# Engineering a nanobody against a MarR family regulator

The target is a bacterial transcriptional regulator of the MarR family, a group of DNA-binding proteins.

Target sequence: MNSSMALSALFLDIFRANALLVAAGDQLVAPLGLTSARWQVLGTVAMAPAPQPVAHIARDMGLARQSVQRLVNELVEAGLVELRENPHHRRSKLVCLTDQGRQAVASIHKLQRPWVDGLATGLDSEKIAIAAEVLQTLRQRLAQSTDESSD

The binding site is largely helical, with adjoining loops, and mixes nonpolar and charged side chains. The binder is a nanobody with three variable loops, CDR1 to CDR3.

Starting sequence: QVQLVESGGGLVQAGGSLRLSCAVSGRIIGIPNEGWFRQAPGKEREFVATISSSSDSTLYADSVKGRFTISRDTAKNMVFLQMNSLKIEDTALYYCAVQVLLDFFSTPDEDGLTYWGQGTQVTVSS

Folding the sequences together gives this model.
């Protein structure tokens, strides 16, 4: 099998693995009253180096602003995030974790660790690193194509 | 282990420019976001700029927007911060940082994978 055929087959496996990971994520966080979508927004907020408005969160996630706004509103209603005034940009509010939000993230991590450990059983760490290198190269090449269209 | 080495700091007059470089070595598994942070004496470390590896989108602190530009050379594993129109208030120790995000399972707990360099000093004089 040449590299092009192998890569094409890998694309199909990436799509299938993504679907299964989303479904597994939903099951994993369901006891916390969360979905994979809410979890991803919550995680993006938690990992950000500074509070961000919804527009920045959506761009970073590659999602429509309207979809992220709905998820943020649900997280606000659940008490996991709050909106604060943006002193530098009055049109947009900053999405910030609450104390309850930080605890929810910690709870997700505790659920995730044994689940990932189970999946990793019998997997060779060197093979994982090689797969990651391939995926990083693909992401970079695809991002470069987008960058060139912006010039 | 992952290592981050900053360079390009120094003394510059207000209104001048500097270009900071960060060499990233070691194996990083996951989707990295690269960034620059700074710490002035007696102050907390603060965010300056970040670039997303997934979308190449950039984010800047308001105090530097329009003056600083973050960029990446992925072939060389280098991250850069071009600093123009420097002000005395920009004087600080500047740190390169890499934060690894895991899709669906990104956790911001205290054990999250953030790598820091040792810092490079930028001093802006009048």
């Amino acid at each position: 099998m040449n590299s092009s055929m192998a890569l094409s087959a890998l694309f199909l496996d990436i799509f299938r693995a993504n679907a299964l990971l989303v479904a597994a994520g939903d099951q994993l966080v369901a006891p916390l009253g969360l979905t994979s979508a809410r979890w991803q927004v919550l995680g993006t907020v938690a990992m950000a180096p500074a509070p961000q408005p919804v527009a920045h969160i959506a761009r970073d996630m590659g999602l429509a602003r309207q979809s992220v706004q709905r998820l943020v509103n649900e997280l606000v209603e659940a008490g996991l995030v709050e909106l604060r005034e943006n002193p530098h940009h009055r049109r947009s509010k900053l999405v910030c974790l609450t104390d309850q939000g930080r605890q929810a993230v910690a709870s997700i991590h505790k659920l995730q660790r044994p689940w990932v450990d189970g999946l990793a059983t019998g997997l060779d760490s060197e093979k994982i690193a090689i797969a990651a290198e391939v995926l990083q190269t693909l992401r970079q090449r695809l991002a470069q194509s987008t960058d060139e269209s912006s010039d | 282990q992952v290592q981050l080495v900053e360079s390009g700091g120094g003394l510059v007059q207000a209104g001048g420019s500097l270009r900071l470089s960060c060499a990233v070595s070691g194996r990083i598994i996951g989707i990295p976001n690269e960034g620059w942070f700074r710490q002035a004496p007696g102050k907390e470390r603060e965010f300056v700029a970040t670039i997303s590896s997934s979308s190449d989108s950039t984010l800047y602190a308001d105090s530097v927007k329009g003056r600083f530009t973050i960029s990446r050379d992925t072939a060389k594993n280098m991250v850069f911060l071009q600093m123009n129109s420097l002000k005395i208030e920009d004087t600080a120790l500047y740190y390169c940082a890499v934060q690894v995000l895991l899709d669906f399972f990104s956790t911001p707990d205290e054990d999250g994978l953030t790598y820091w360099g040792q810092g490079t000093q930028v001093t802006v004089s009048s």

Numbering runs sequentially along each chain, not by an antibody scheme, and residues belong to the binder unless assigned to the target. All structures and binding effects described here are computed, not measured.

Initially, CDR1 pairs Arg27 with target Glu126 and Glu133, CDR2 hydrogen-bonds to target Asp60, and CDR3 lies against target Trp39, Met47 and Gln112.

## CDR3 and its neighbors

Trial 1 changes Leu102 to Ser, Phe104 to Asp, Thr107 to Tyr and Pro108 to Leu. Following these mutations, the binder is predicted to bind more weakly. Originally Phe104 rests on target Trp39 and Gln40, and Pro108 on target Met47. Replacing a ring with a charge may be costly, but the variant has no reliable pose to show this. The starting design stays.

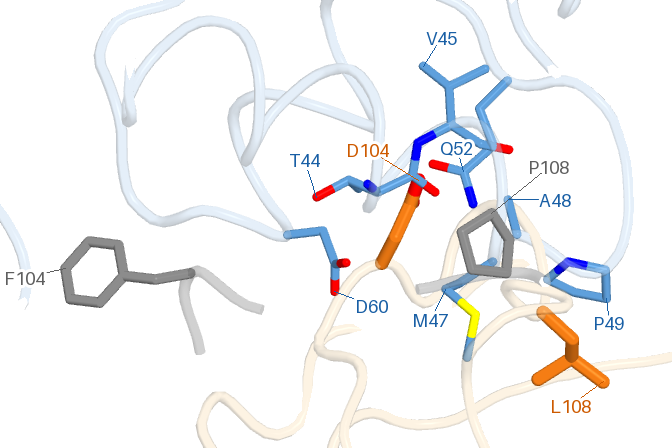
Phe104 to Asp and Pro108 to Leu, overlaid on the earlier pose near target Met47 and Pro49, with old side chains gray, new ones orange and target residues blue. Dashes in these pictures mark polar contacts in a single prediction; the description keeps to bonds found in a majority of the models.

In trial 2, Phe105 to Leu is expected to leave binding about as is. Phenylalanine contacts target Leu21, Trp39, Gln112 and Trp115; leucine contacts target Trp39, Gly43, Val105 and Ile108. Both keep a backbone hydrogen bond to target Gln112. This greasy surface apparently accepts either side chain, and Phe105 is retained.

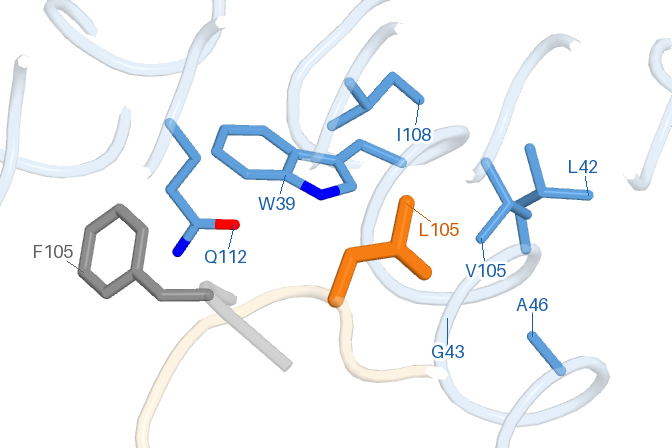
Phe105 to Leu near target Trp39, Val105 and Ile108, with the old binder overlaid on the new pose.

In trial 3, predicted binding after Pro108 to Trp is stronger. Proline sits against target Met47, which tryptophan only grazes, while Leu59 gains contact with target Pro49. Direct packing does not explain the gain; removing proline's backbone constraint may let the binder settle differently. This becomes the best design so far.

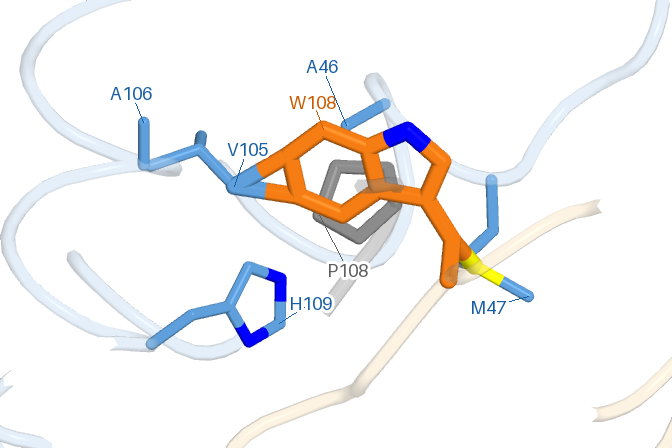
Pro108 to Trp near target Met47 and His109.

Trial 4 combines Arg27 to Lys, Ser55 to Arg, Asp103 to Asn and Phe104 to Tyr. With these, the modelled association seems to hold. Lys27 keeps the salt bridge to target Glu133 but not Glu126, and Arg55 gives up serine's close contact with target Asp60, as Ser52 loses its hydrogen bond there. Asn103 hydrogen-bonds to target His109 instead of Gln112, and Tyr104 settles against target Gln40. Gains and losses may cancel, and none is kept.

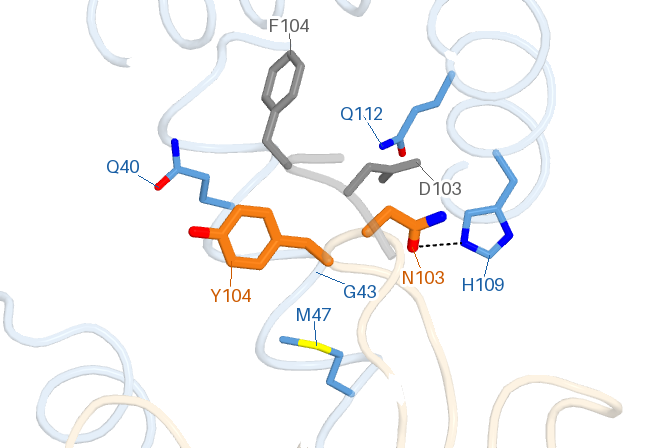
Phe104 to Tyr and Asp103 to Asn near target Gln40, His109 and Gln112, with the old binder overlaid on the new pose.

For the Gln99 to Ile variant of trial 5, the interface is predicted to bind much the same. Glutamine by now only brushes target Met47, and isoleucine makes no lasting contact, so little seems at stake. Gln99 stays.

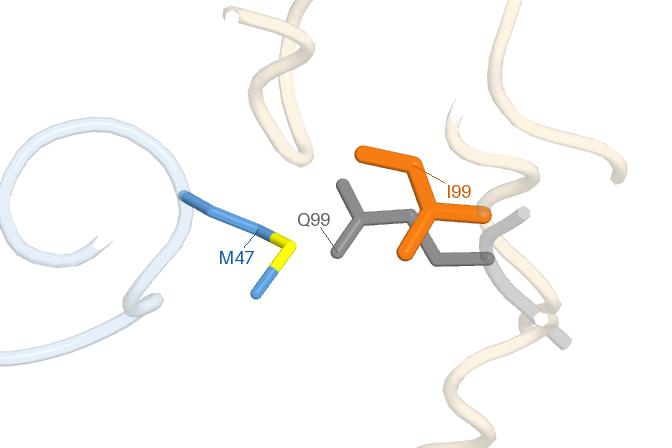
Gln99 to Ile near target Met47.

In trial 6, introducing Phe104 to Trp is expected to leave binding essentially intact. Phenylalanine skims target Trp39, Gln40 and Trp115, whereas the larger ring lies against target Gly25, Leu28 and Trp115. Ser52 loses its hydrogen bond to target Asp60, perhaps offsetting the added packing. The mutation is set aside.

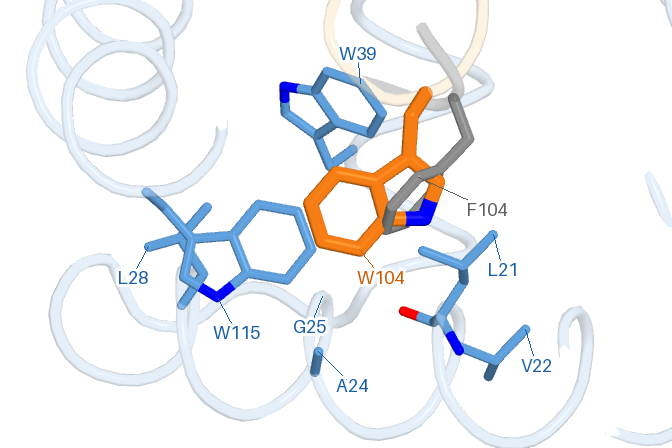
Phe104 to Trp near target Gly25, Leu28 and Trp115.

## CDR2 and the flanking loops

Trial 7 pairs Ser54 to Phe with Asp103 to Leu. Following these mutations, the binder is predicted to bind more strongly. Asp103 hydrogen-bonds to target Gln112; Leu103 bonds to it through the backbone and adds nonpolar contact with target Trp39 and Trp115. Phe105 also reaches target Met47. Phe54, like serine before it, makes only glancing contact around target Asp60. Burying leucine is a plausible benefit, though neither mutation is tested alone. Both are carried forward.

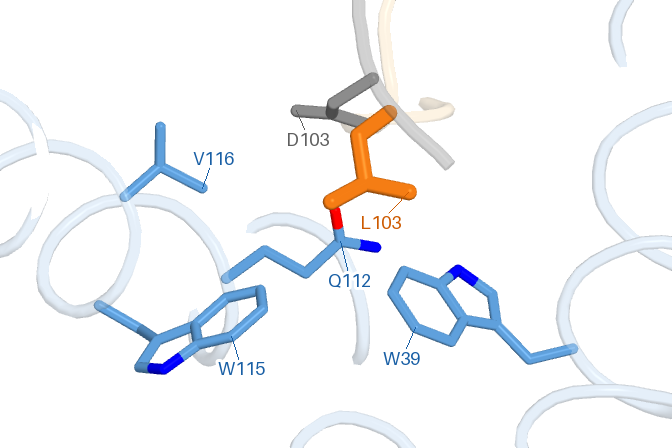
Asp103 to Leu near target Trp39, Gln112 and Trp115.

Trial 8 changes Ile29 to His, Ser57 to Gly, Val100 to Ile and Phe105 to Tyr, a set expected to weaken binding. Glycine has no hydroxyl and loses Ser57's hydrogen bond to target Asp60. Tyr105 contacts target His109, leaving phenylalanine's largely nonpolar seat on target Trp39, Gly43, Met47 and Val105. Either loss could matter. Position 29 still meets target Ala129, and position 100 remains without steady contact. The set is dropped.

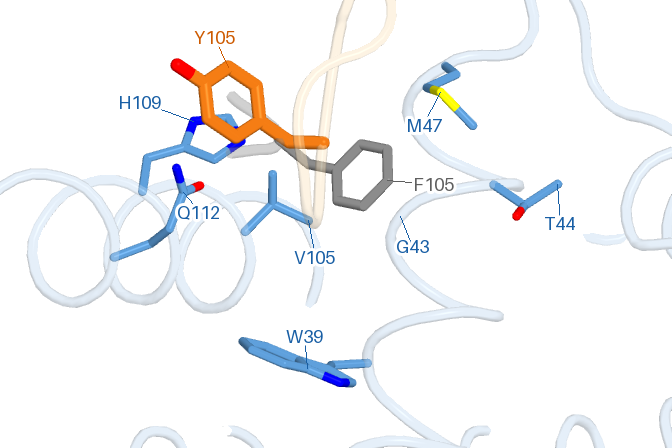
Phe105 to Tyr near target Trp39, Met47 and His109.

Trial 9 makes Ile31 to Phe, Leu59 to Phe, Phe104 to Leu and Phe105 to Ile. Predicted binding afterward is much weaker. All four original residues touch the target: Ile31 at its Arg139, Leu59 at its Pro49 and Gln52, Phe104 at its Gln112, and Phe105 around its Trp39. Every replacement is hydrophobic, so shape may be the difficulty, but no dependable pose emerges to locate it. None is kept.

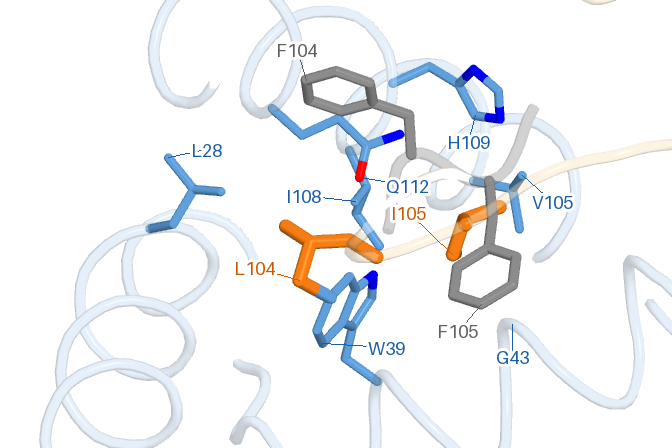
Phe105 to Ile and Phe104 to Leu near target Trp39, Val105 and Gln112.

In trial 10, with Ser55 to Asp, the modelled association seems to deteriorate sharply. Serine hydrogen-bonds to the backbone of target Arg59, while aspartate holds no steady contact. A new backbone hydrogen bond from Phe105 to target His109 does not compensate. Since arginine was tolerated here within trial 4, the likely problem is negative charge beside target Asp60. Ser55 stays.

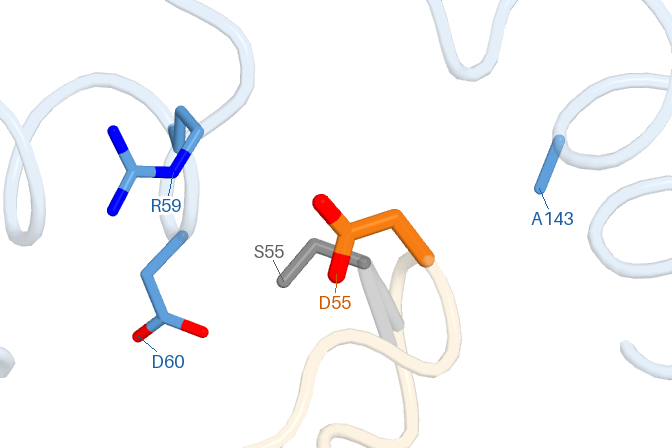
Ser55 to Asp near target Arg59 and Asp60.

Trial 11 combines Ile31 to Val, Thr50 to Trp, Gln99 to Ile and Leu102 to Ser. For this variant, the interface is predicted to bind better. Threonine scarcely reaches target Pro49, but Trp50 covers target Ala48 and Pro49, nonpolar residues well suited to a broad ring. Val31 keeps the contact with target Arg139, and positions 99 and 102 contribute little contact. Ser55, Leu59 and Lys65 gain packing, while Asp62 and Leu103 lose some. Trp50 is an attractive explanation, though not an isolated one. All four enter the best design so far.

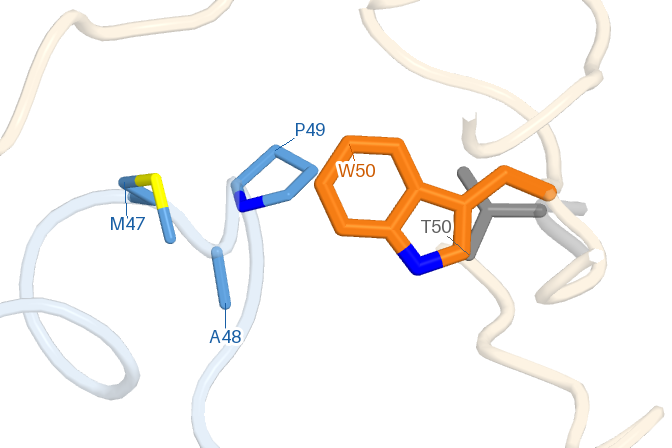
Thr50 to Trp near target Ala48 and Pro49.

## The CDR3 tip and CDR1

In trial 12, introducing Ile29 to Tyr and Leu103 to Tyr is expected to lower binding. Ile29 spans target Ala129 and Ala132, but tyrosine meets only the first. Leu103 now rests on target Gln40, which Tyr103 merely brushes. Although Phe37 and Phe54 gain contacts, Arg27 loses its salt bridge to target Glu133, and Val31 and Phe104 lose packing. The bulkier rings may unsettle both loops, and neither is kept.

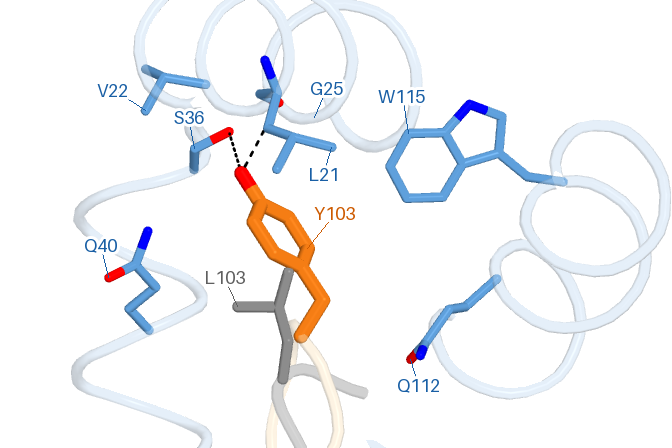
Leu103 to Tyr near target Gln40, Gln112 and Trp115.

In trial 13, following Ser102 to Thr, the binder is predicted to bind about as strongly as before. Serine hardly touches target Met47, and threonine has no persistent partner, consistent with a peripheral position. Ser102 stays.

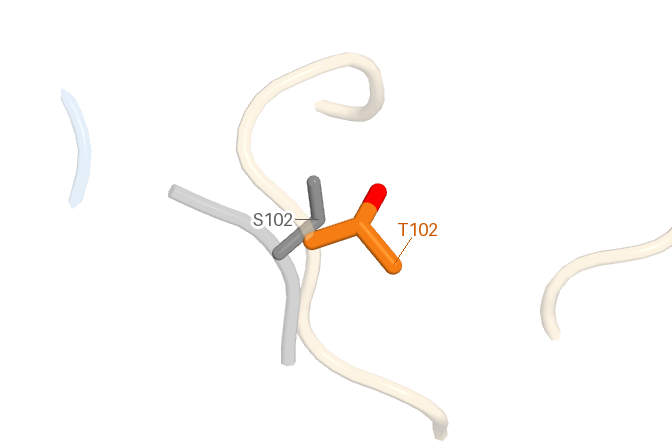
Ser102 to Thr, with no target residue close enough to show.

In trial 14, Leu103 to Tyr alone is expected to weaken binding. The side chain trades target Gln40 for target Leu21. Ser52 regains its hydrogen bond to target Asp60, but Phe54 loses contact with target Arg139. This mutation could therefore account for the decline in trial 12, perhaps because the ring fits only by disturbing other contacts. Leu103 stays.

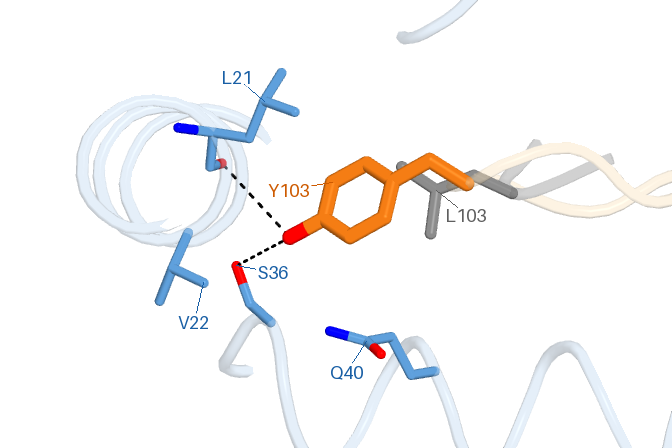
Leu103 to Tyr near target Leu21 and Gln40.

Trial 15 changes Ile29 to Val, Phe54 to Trp, Leu103 to Ser and Asp111 to Glu. Computed binding after these mutations is far weaker. Val29 loses target Ala132, Trp54 loses target Gly62, and Ser103 loses target Gln40; neither acid at 111 has a steady partner. Val31 and Phe104 also shed contacts. New hydrogen bonds from Ser52 and Ser57 apparently cannot replace so much packing, and the set is discarded.

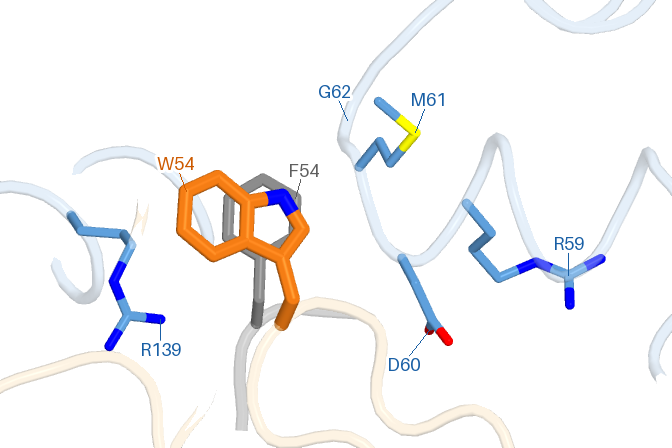
Phe54 to Trp near target Asp60, Gly62 and Arg139.

In trial 16, with Pro32 to Val, the modelled association seems to improve. Neither residue makes steady contact with the target, yet Phe104 gains a backbone hydrogen bond to target His109. The effect is presumably indirect, perhaps through a less constrained CDR1. Val32 is carried forward.

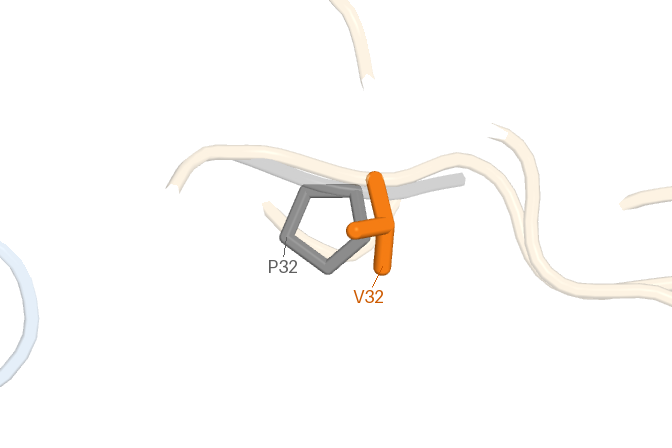
Pro32 to Val, with no target residue within drawing range.

Trial 17 combines Asn33 to Tyr, Phe54 to Trp, Leu103 to Asp and Trp108 to Pro. For this variant, the interface is predicted to bind far worse. Tyr33 gains hydrogen bonds to target Gln52 and Asp60, and Asp103 exchanges a backbone bond to target Gln112 for a hydrogen bond to target His109 and a salt bridge to target Arg113. However, the pose shifts. Trp54 keeps only target Arg139, position 108 moves from target Pro49 to Met47, and Ile29, Val31 and Leu59 lose packing. The polar gains seem insufficient, and nothing is kept.

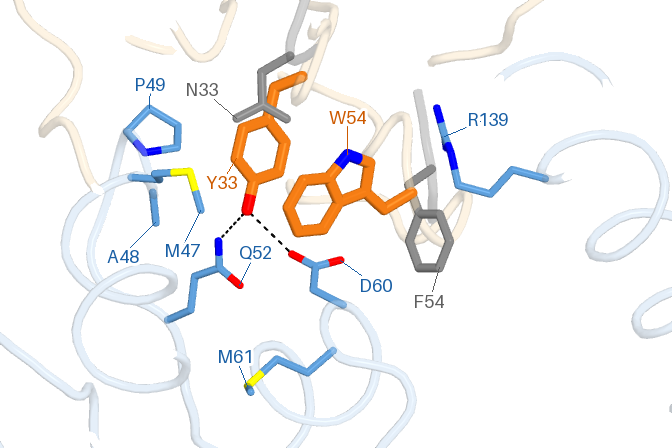
Phe54 to Trp and Asn33 to Tyr near target Gln52, Asp60 and Arg139.

In trial 18, introducing Ile28 to Arg and Leu103 to Arg is expected to lower binding greatly. Position 28 only skims target Gln136 either way. Arg103 loses the backbone bond to target Gln112 and forms a salt bridge with target Asp117, but lies against the like-charged target Arg113. Despite some gains elsewhere, Ser57 and Phe104 lose hydrogen bonds and Val31 loses packing. Repulsion may contribute, and both mutations are dropped.

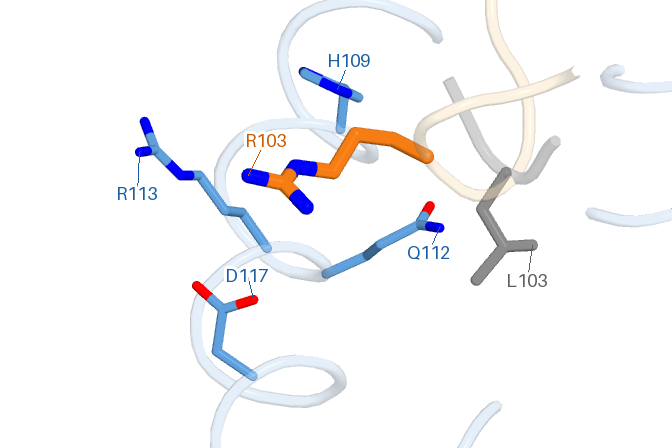
Leu103 to Arg near target Arg113 and Asp117, with the old binder overlaid on the new pose.

## The assembled interface

The best design overall comes from trial 16. It carries Val31, Val32, Trp50, Phe54, Ile99, Ser102, Leu103 and Trp108, and is predicted to bind far better than the starting design, with a confidently modelled interface.

Final sequence: QVQLVESGGGLVQAGGSLRLSCAVSGRIIGVVNEGWFRQAPGKEREFVAWISSFSDSTLYADSVKGRFTISRDTAKNMVFLQMNSLKIEDTALYYCAVIVLSLFFSTWDEDGLTYWGQGTQVTVSS

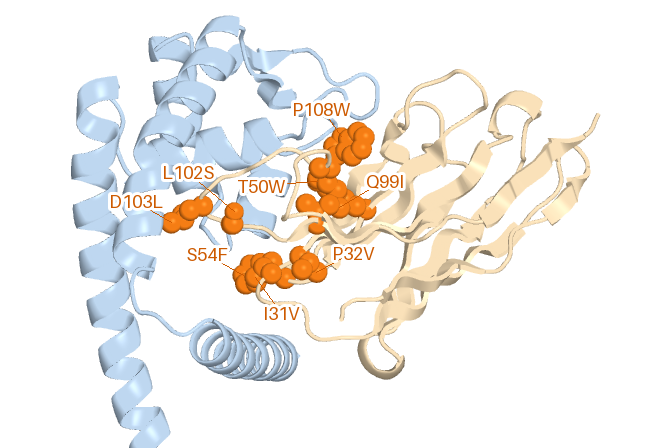
The final complex, with the target pale blue, the binder pale orange and side chains that differ from the start as orange spheres.

## What this target asks of a binder

The predictions favor a hydrophobic CDR3 tip anchored by backbone hydrogen bonds to target His109 and Gln112. Leucine suits position 103, Phe104 lies on target Gln112, Arg113 and Val116, and Phe105 covers target Trp39, Gln40, Gly43 and Thr44. Earlier designs tolerate other aromatics at 104 and leucine at 105. Leu101 covers target Met47.

Around target Pro49, the favored design gathers large nonpolar side chains: Phe47, Trp50, Leu59 and Trp108. Target Asp60 takes hydrogen bonds from the small hydroxyls of Ser55 and Ser57, with Phe54 alongside. In CDR1, Arg27 complements target Glu126 and Glu133, while aliphatic Ile29 and Val31 meet target Ala129, Ala132 and Arg139.

The predictions most clearly disfavor aspartate at 55 and tyrosine at 103, and prefer valine at 32 and tryptophan at 108 to proline. Replacing Leu103 with serine or a charged residue, or Phe54 with tryptophan, also looks risky, though only in combined mutations. Extra polar contacts are not expected to pay when existing packing is lost.